A lysine, set among acidic and nonpolar side chains on a helical surface, was the most distinctive residue of the site examined here. The target was a Sel1 repeat family protein from Pseudomonadota, possibly a single domain of it, and the binder was a 124-residue nanobody. All structures and binding effects described here were computed, and none was measured.

Target sequence: MSLVSDTESENNEIKKAIDIVSQAFSDKDYGTALTLLKPLADLGIGEALGMLGLAYKTGSGVEPDGIKAVELLQKAVELGDVLAARNLALLYQFGMSNVEQNSEASKKYHQIAQKMGAKYGEFD

Starting nanobody: QVQLVESGGGLVQAGGSLKVSCAASGRSIGDLFVAWFRQAPGKEREFVSGILSRRLRFYADSVKGRFTISRDNTKNTVSLQMDSLKPEDTAVYYCAADDLEDSSRSSSGAFDYWGQGTQVTVSS

Computed backbone of the complex, before any changes:
Amino acid sequence: MSLVSDTESENNEIKKAIDIVSQAFSDKDYGTALTLLKPLADLGIGEALGMLGLAYKTGSGVEPDGIKAVELLQKAVELGDVLAARNLALLYQFGMSNVEQNSEASKKYHQIAQKMGAKYGEFD
Amino acid sequence: QVQLVESGGGLVQAGGSLKVSCAASGRSIGDLFVAWFRQAPGKEREFVSGILSRRLRFYADSVKGRFTISRDNTKNTVSLQMDSLKPEDTAVYYCAADDLEDSSRSSSGAFDYWGQGTQVTVSS
């Protein structure tokens, strides 16, 4: 039987909600995914902001919107979300209809993602 | 093993109210992420509302402000109070749950456990 603190219990609940959002996106159940995701993003959960930004980048359940994707992904990066930094690097590498390609920004976010990944020991 | 049983469905006039309840057995309701889904004939099942904690409650846009989800740990139930009902709320309402302590994924979606459903019919 593991001991669970209040902080660990709260993190576990948020982690489970994020896992459910991920599964709903994988199942293309965008109603469930976005209904759960938006309140989590409003609470300032970095991973939730990153997932919402990715949804706007890829048009998953929403109309694609590069400006919205950049805004949400940048907030997620500020909150420590490594995947958001990687997605920003990709977004700037290829551009979107309303966000021009930008090799300097792409390199910047790639380097940010590498530093964040190195901090947590996830390398290749 | 978790078993979920819905109750409280029925026929109600438009503008009326109805409360559906979901009783859990096999696990404490406090260890579960419990949600309500609904399915109208010929339509796909859709997420209606969910509860993770007193402060983390989720509502689809179509029901926000009209439906209230609550949890009673003493009775081991989750309830959905439905006010200002409209004919488009007519559906079978299903209780679904996912285990907050178990990171396993359901092979059939984001939620592992499902009740049999309760019919809600709103007449004009």

Residues were numbered sequentially along each chain, without an antibody numbering scheme. In the starting model, the lysine, target K16, formed a salt bridge with binder D98 and hydrogen bonds with the backbone of D99 and D102, all in CDR3. Binder F33, F47, L56, F58 and F111 covered a largely nonpolar patch comprising target I20, T32, T35, L36, P39, L40 and L43. Each round modified the template, meaning the best design up to that point, and was compared with it.

In round 1, the predicted outcome of S to Y at position 103, in CDR3, was a less stable complex. Neither side chain made a steady contact with the target. Binder R105 moved away from the like-charged target K16, which would ordinarily help, so the contacts did not explain the decline. The template was retained.

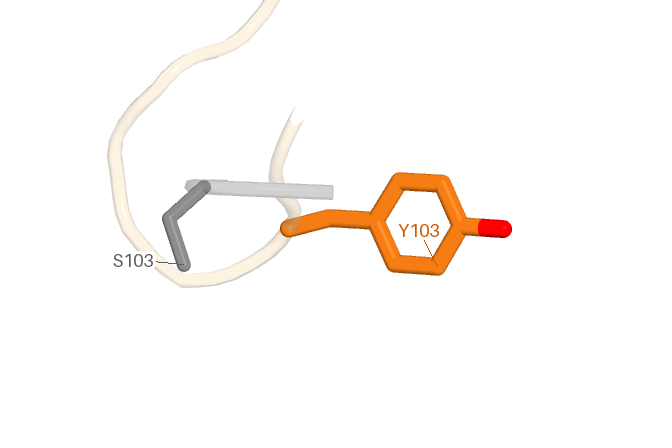
S to Y at position 103, with the old binder laid onto the new pose and no target residue close enough to draw; close-ups show the old side chain in gray, the new in orange and target residues in blue. These views use one predicted model apiece and draw its polar contacts as dashes; only those that persist from model to model count as bonds in the text.

Applied to the template in round 2, F to M at position 111, in CDR3, strongly disfavored predicted binding. The phenylalanine had rested against target I20, whereas the methionine variant could not be placed on the target with confidence. A flexible chain was probably a poor replacement for a rigid ring that could both cover I20 and brace the loop. F111 was kept.

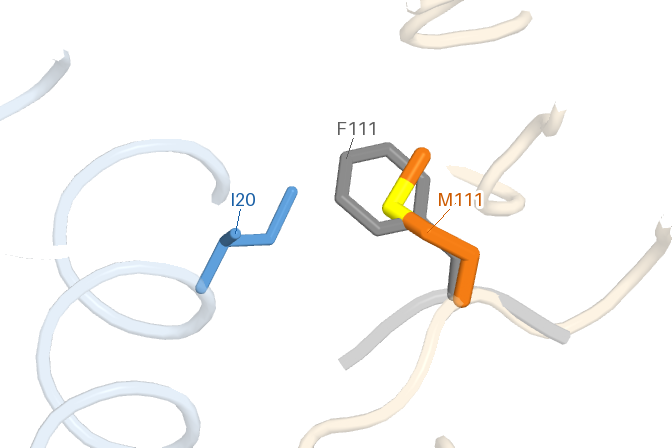
F to M at position 111 beside target I20, with the variant laid onto the earlier design's pose.

Round 3 combined L to R at position 56, in CDR2, with S to Y at position 103, and the outcome was a large predicted loss of binding. Binder L56 had lain against target L40 and L43, and the variant had no reliable bound arrangement. Because Y103 alone had cost less, placing a charge beside these leucines plausibly added to the loss, although R56 was not tested separately. Neither substitution was adopted.

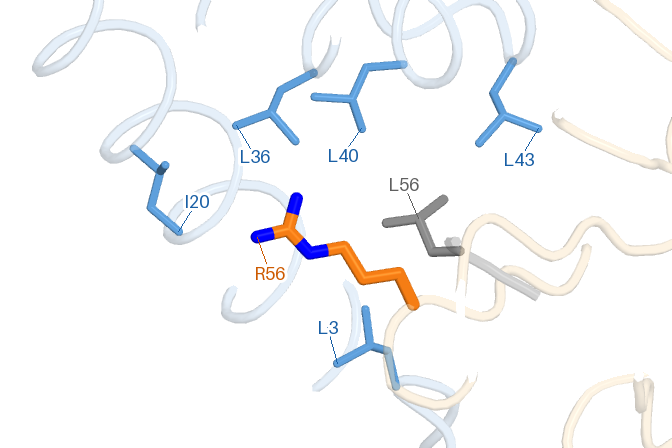
L to R at position 56, with target L3, I20, L36, L40 and L43.

Introducing L to E at position 100, in CDR3, produced a decline in modelled binding in round 4. The leucine had contacted target E13 and K16, while the glutamate sat near the like-charged target D19. The backbone hydrogen bond from binder D102 to K16 also disappeared, as did the proximity of binder R105 to that lysine. Repulsion and lost nonpolar contact were likely causes, and the template stood.

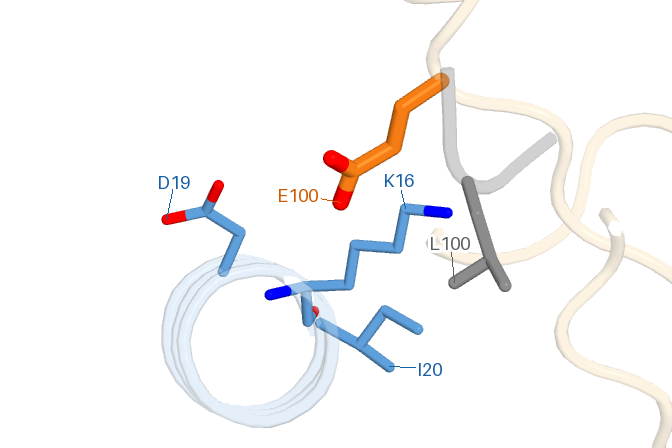
L to E at position 100, with target K16, D19 and I20 and the old binder laid onto the new pose.

In round 5, F to I at position 58, in CDR2, greatly weakened predicted affinity. The ring had lain across target L36 and P39, and with isoleucine the position of the binder became uncertain. Hydrophobicity alone appeared insufficient, perhaps because a shorter, branched side chain could not present a flat face to the proline. F58 was retained.

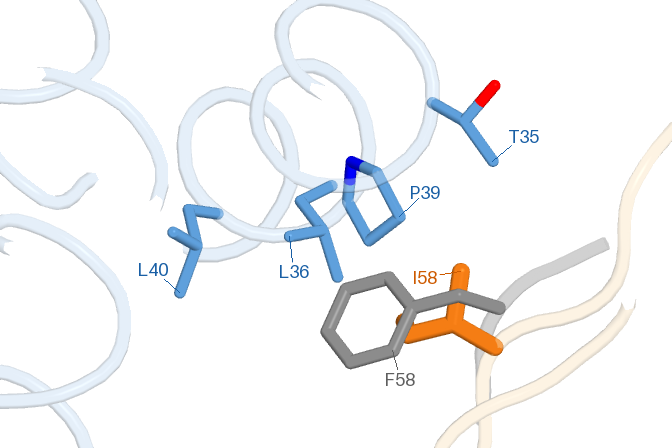
F to I at position 58, with target T35, L36, P39 and L40.

For predicted binding, D to R at position 31, in CDR1, was beneficial in round 6. Neither residue touched the target consistently, so no direct contact accounted for the gain. The charge reversal may have improved long-range attraction to this acidic target. The R31 variant became the template.

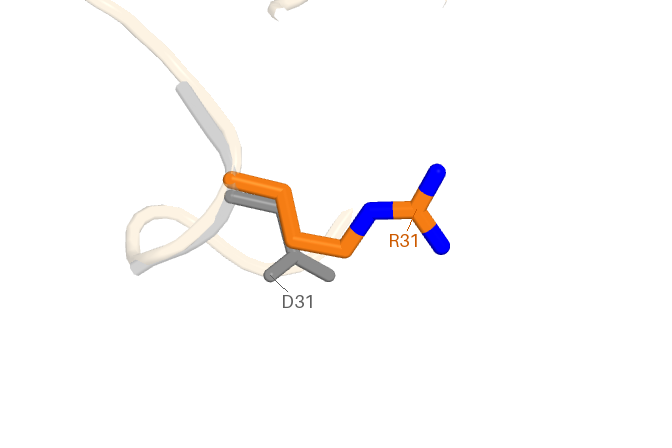
D to R at position 31, with no target residue close enough to draw.

In round 7, the computed outcome of F to Y at position 58 together with G to L at position 109, in CDR3, was a severely destabilized complex. Binder F58 had covered target L36 and P39, and G109 had only grazed target Q23 and D27. The variant yielded no dependable placement. Either an added hydroxyl or new bulk at a glycine could have disrupted the fit, and this round could not separate them. Both were discarded.

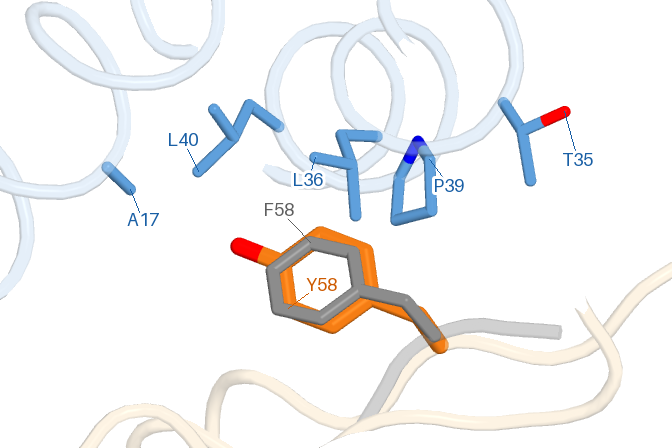
F to Y at position 58, with target A17, T35, L36, P39 and L40.

Applied together in round 8, D to S at position 102 and A to L at position 110, both in CDR3, favored predicted binding. D102, which had no steady contact in this template, gave way to a serine that lightly touched target K16. A110 had met only target Q23, whereas the leucine also reached target A24 and T32. Wider nonpolar coverage and the removal of a negative charge were both plausible contributors, but neither was isolated. Both substitutions entered the template.

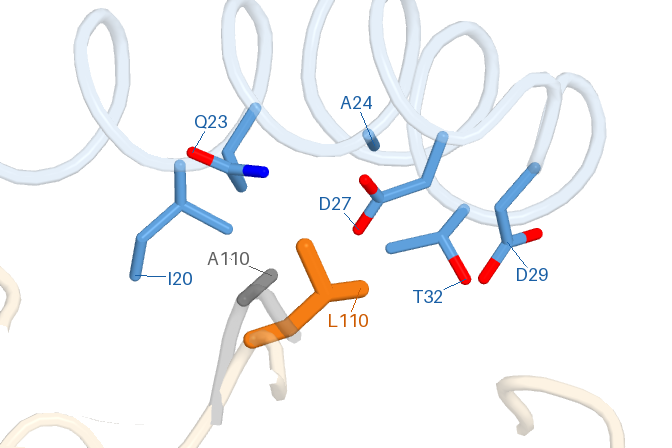
A to L at position 110, with target I20, Q23, A24, D27, D29 and T32.

In round 9, the outcome of F to Y at position 58, now made alone, was a large loss of computed binding. The phenylalanine had contacted target T35, L36 and P39, and the tyrosine kept L36 and P39 but lost T35. The hydroxyl may have shifted the ring or been buried without a partner. Together with the isoleucine result, this suggested a closely fitted site for an unmodified phenyl ring. F58 remained.

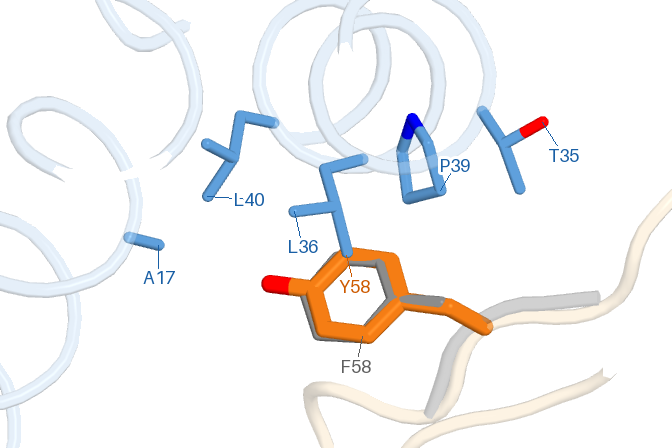
F to Y at position 58, shown with target A17, T35, L36, P39 and L40.

Introducing R to S at position 105, in CDR3, gave no appreciable shift in predicted binding in round 10. Both side chains only brushed target Q23, consistent with a peripheral position where the arginine contributed little. The template kept R105.

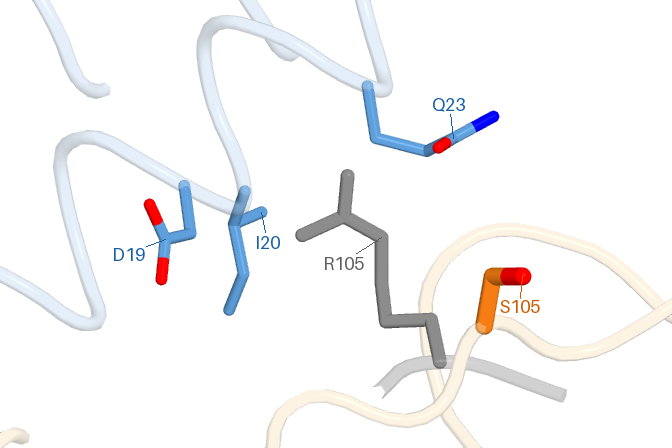
R to S at position 105, with target D19, I20 and Q23.

In round 11, L to F at position 56 combined with R to L at position 105 sharply weakened expected affinity. Binder L56 had been in light contact with target E13, I14, L40 and L43, whereas the phenylalanine pressed against E10, I14 and L43. Position 105 exchanged a glancing contact with target Q23 for one with K16, and binder S53 gained a hydrogen bond to target E13. These added contacts did not explain the loss. The larger ring may have displaced CDR2, but a cost from L105 could not be excluded. The pair was rejected.

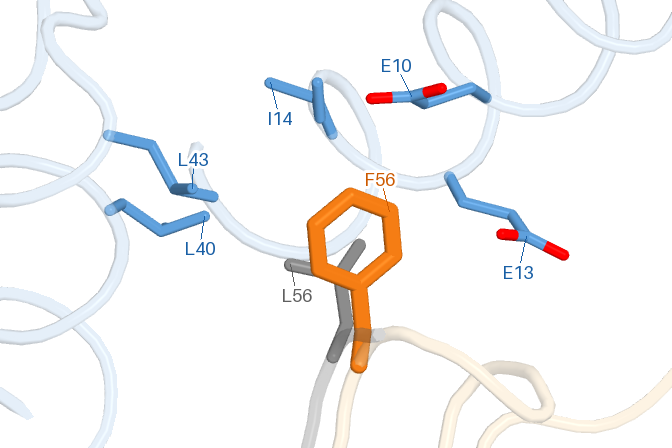
L to F at position 56, with target E10, E13, I14, L40 and L43.

For modelled binding, L to I at position 100 was beneficial in round 12. The leucine had leaned on target K16, while the isoleucine settled against target N12 and E13, and binder F33 in CDR1 gained contact with K16. Unlike glutamate, isoleucine kept the position nonpolar, and its branching may have let the neighboring residues fit more closely around the lysine. I100 was carried forward.

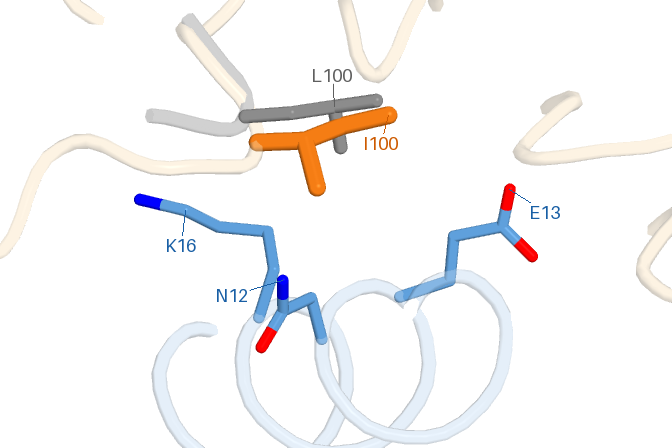
L to I at position 100, with target N12, E13 and K16.

In round 13, the predicted outcome of L to I at position 52, in CDR2, was a complex of essentially unchanged stability. Contact with target E13 persisted, contact with A17 was traded for K16, and binder S53 came to rest against E13. The two isomers appeared to fill this space comparably, and L52 was kept.

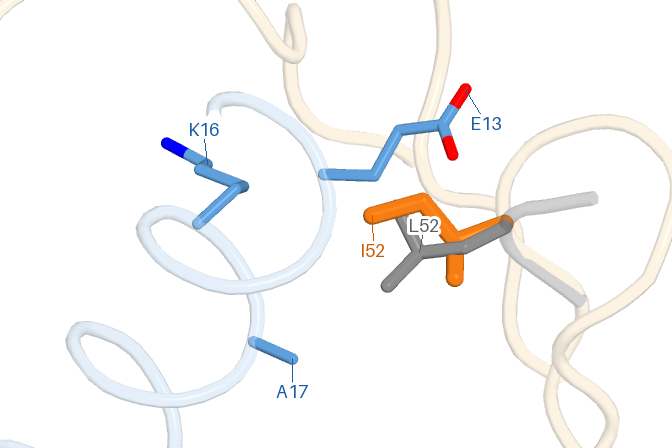
L to I at position 52, with target E13, K16 and A17.

Applied to the template in round 14, D to E at position 99, in CDR3, was neutral for predicted binding. Both residues hydrogen-bonded to target K16 through the backbone, which presumably made side-chain length unimportant. D99 was retained.

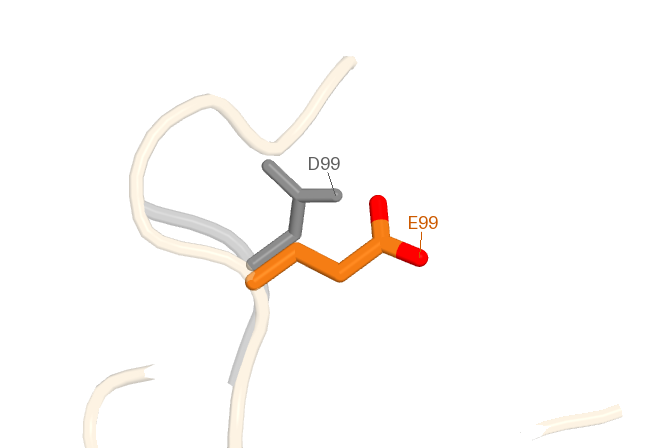
D to E at position 99, with no target residue close enough to draw.

In round 15, the outcome of E to L at position 101, in CDR3, was no real change in computed binding. The glutamate had skimmed target N12, and the leucine made fuller contact with it. Covering a polar residue at the edge of the site probably offered little hydrophobic benefit. The substitution was not adopted.

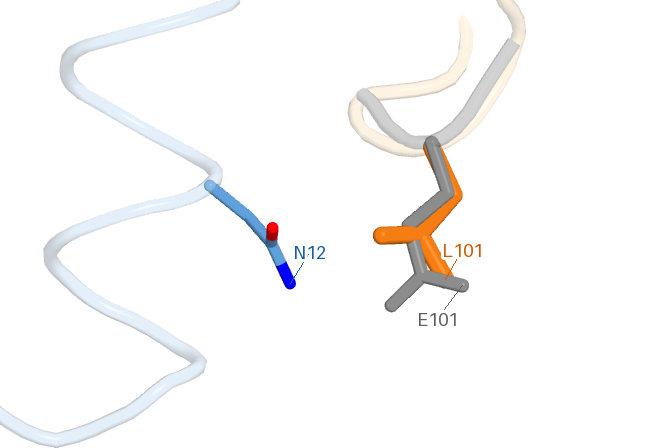
E to L at position 101, with target N12.

The best design overall was the template from round 12, which carried R31, I100, S102 and L110. Its predicted binding was far better than that of the starting nanobody, and its interface was modelled with confidence.

Final nanobody: QVQLVESGGGLVQAGGSLKVSCAASGRSIGRLFVAWFRQAPGKEREFVSGILSRRLRFYADSVKGRFTISRDNTKNTVSLQMDSLKPEDTAVYYCAADDIESSSRSSSGLFDYWGQGTQVTVSS

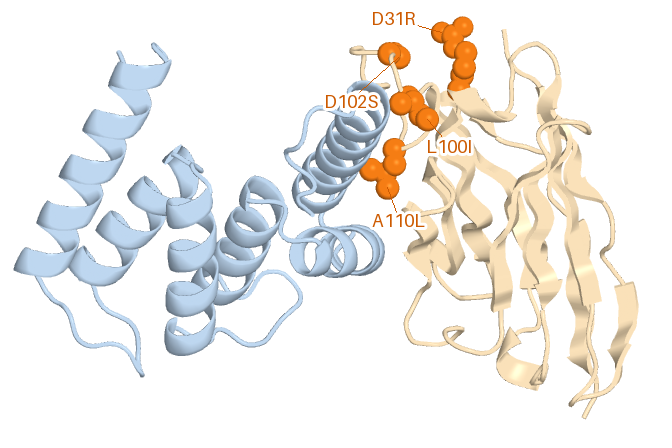
The whole final complex, with the target in pale blue, the binder in pale orange and the side chains that differ from the start as orange spheres.

Overall, the predictions favored a binder that enclosed target K16 and fitted closely over the adjacent nonpolar surface. In the final model, K16 was held by a salt bridge from binder D98, backbone hydrogen bonds from D99 and S102, and contact with F33, while binder R55 paired with target E10. Binder F33 and framework F47 covered target I20, T32, T35 and L36, although these two positions, like 55 and 98, were never varied. Among the residues tested, the predictions preferred phenylalanine at 58, over target L36 and P39, and at 111, which had started against I20. They also favored isoleucine at 100, arginine over aspartate at 31, and leucine at 110 paired with serine at 102. Positions 52, 99, 101 and 105 tolerated the single substitutions tried, without predicted gain. The models argued against replacing F58 or F111 even with similar residues, placing an acid at 100 near target D19, or introducing tyrosine at 103. Arginine or phenylalanine at 56 and leucine at 109 were also disfavored, though each was tested only alongside another substitution.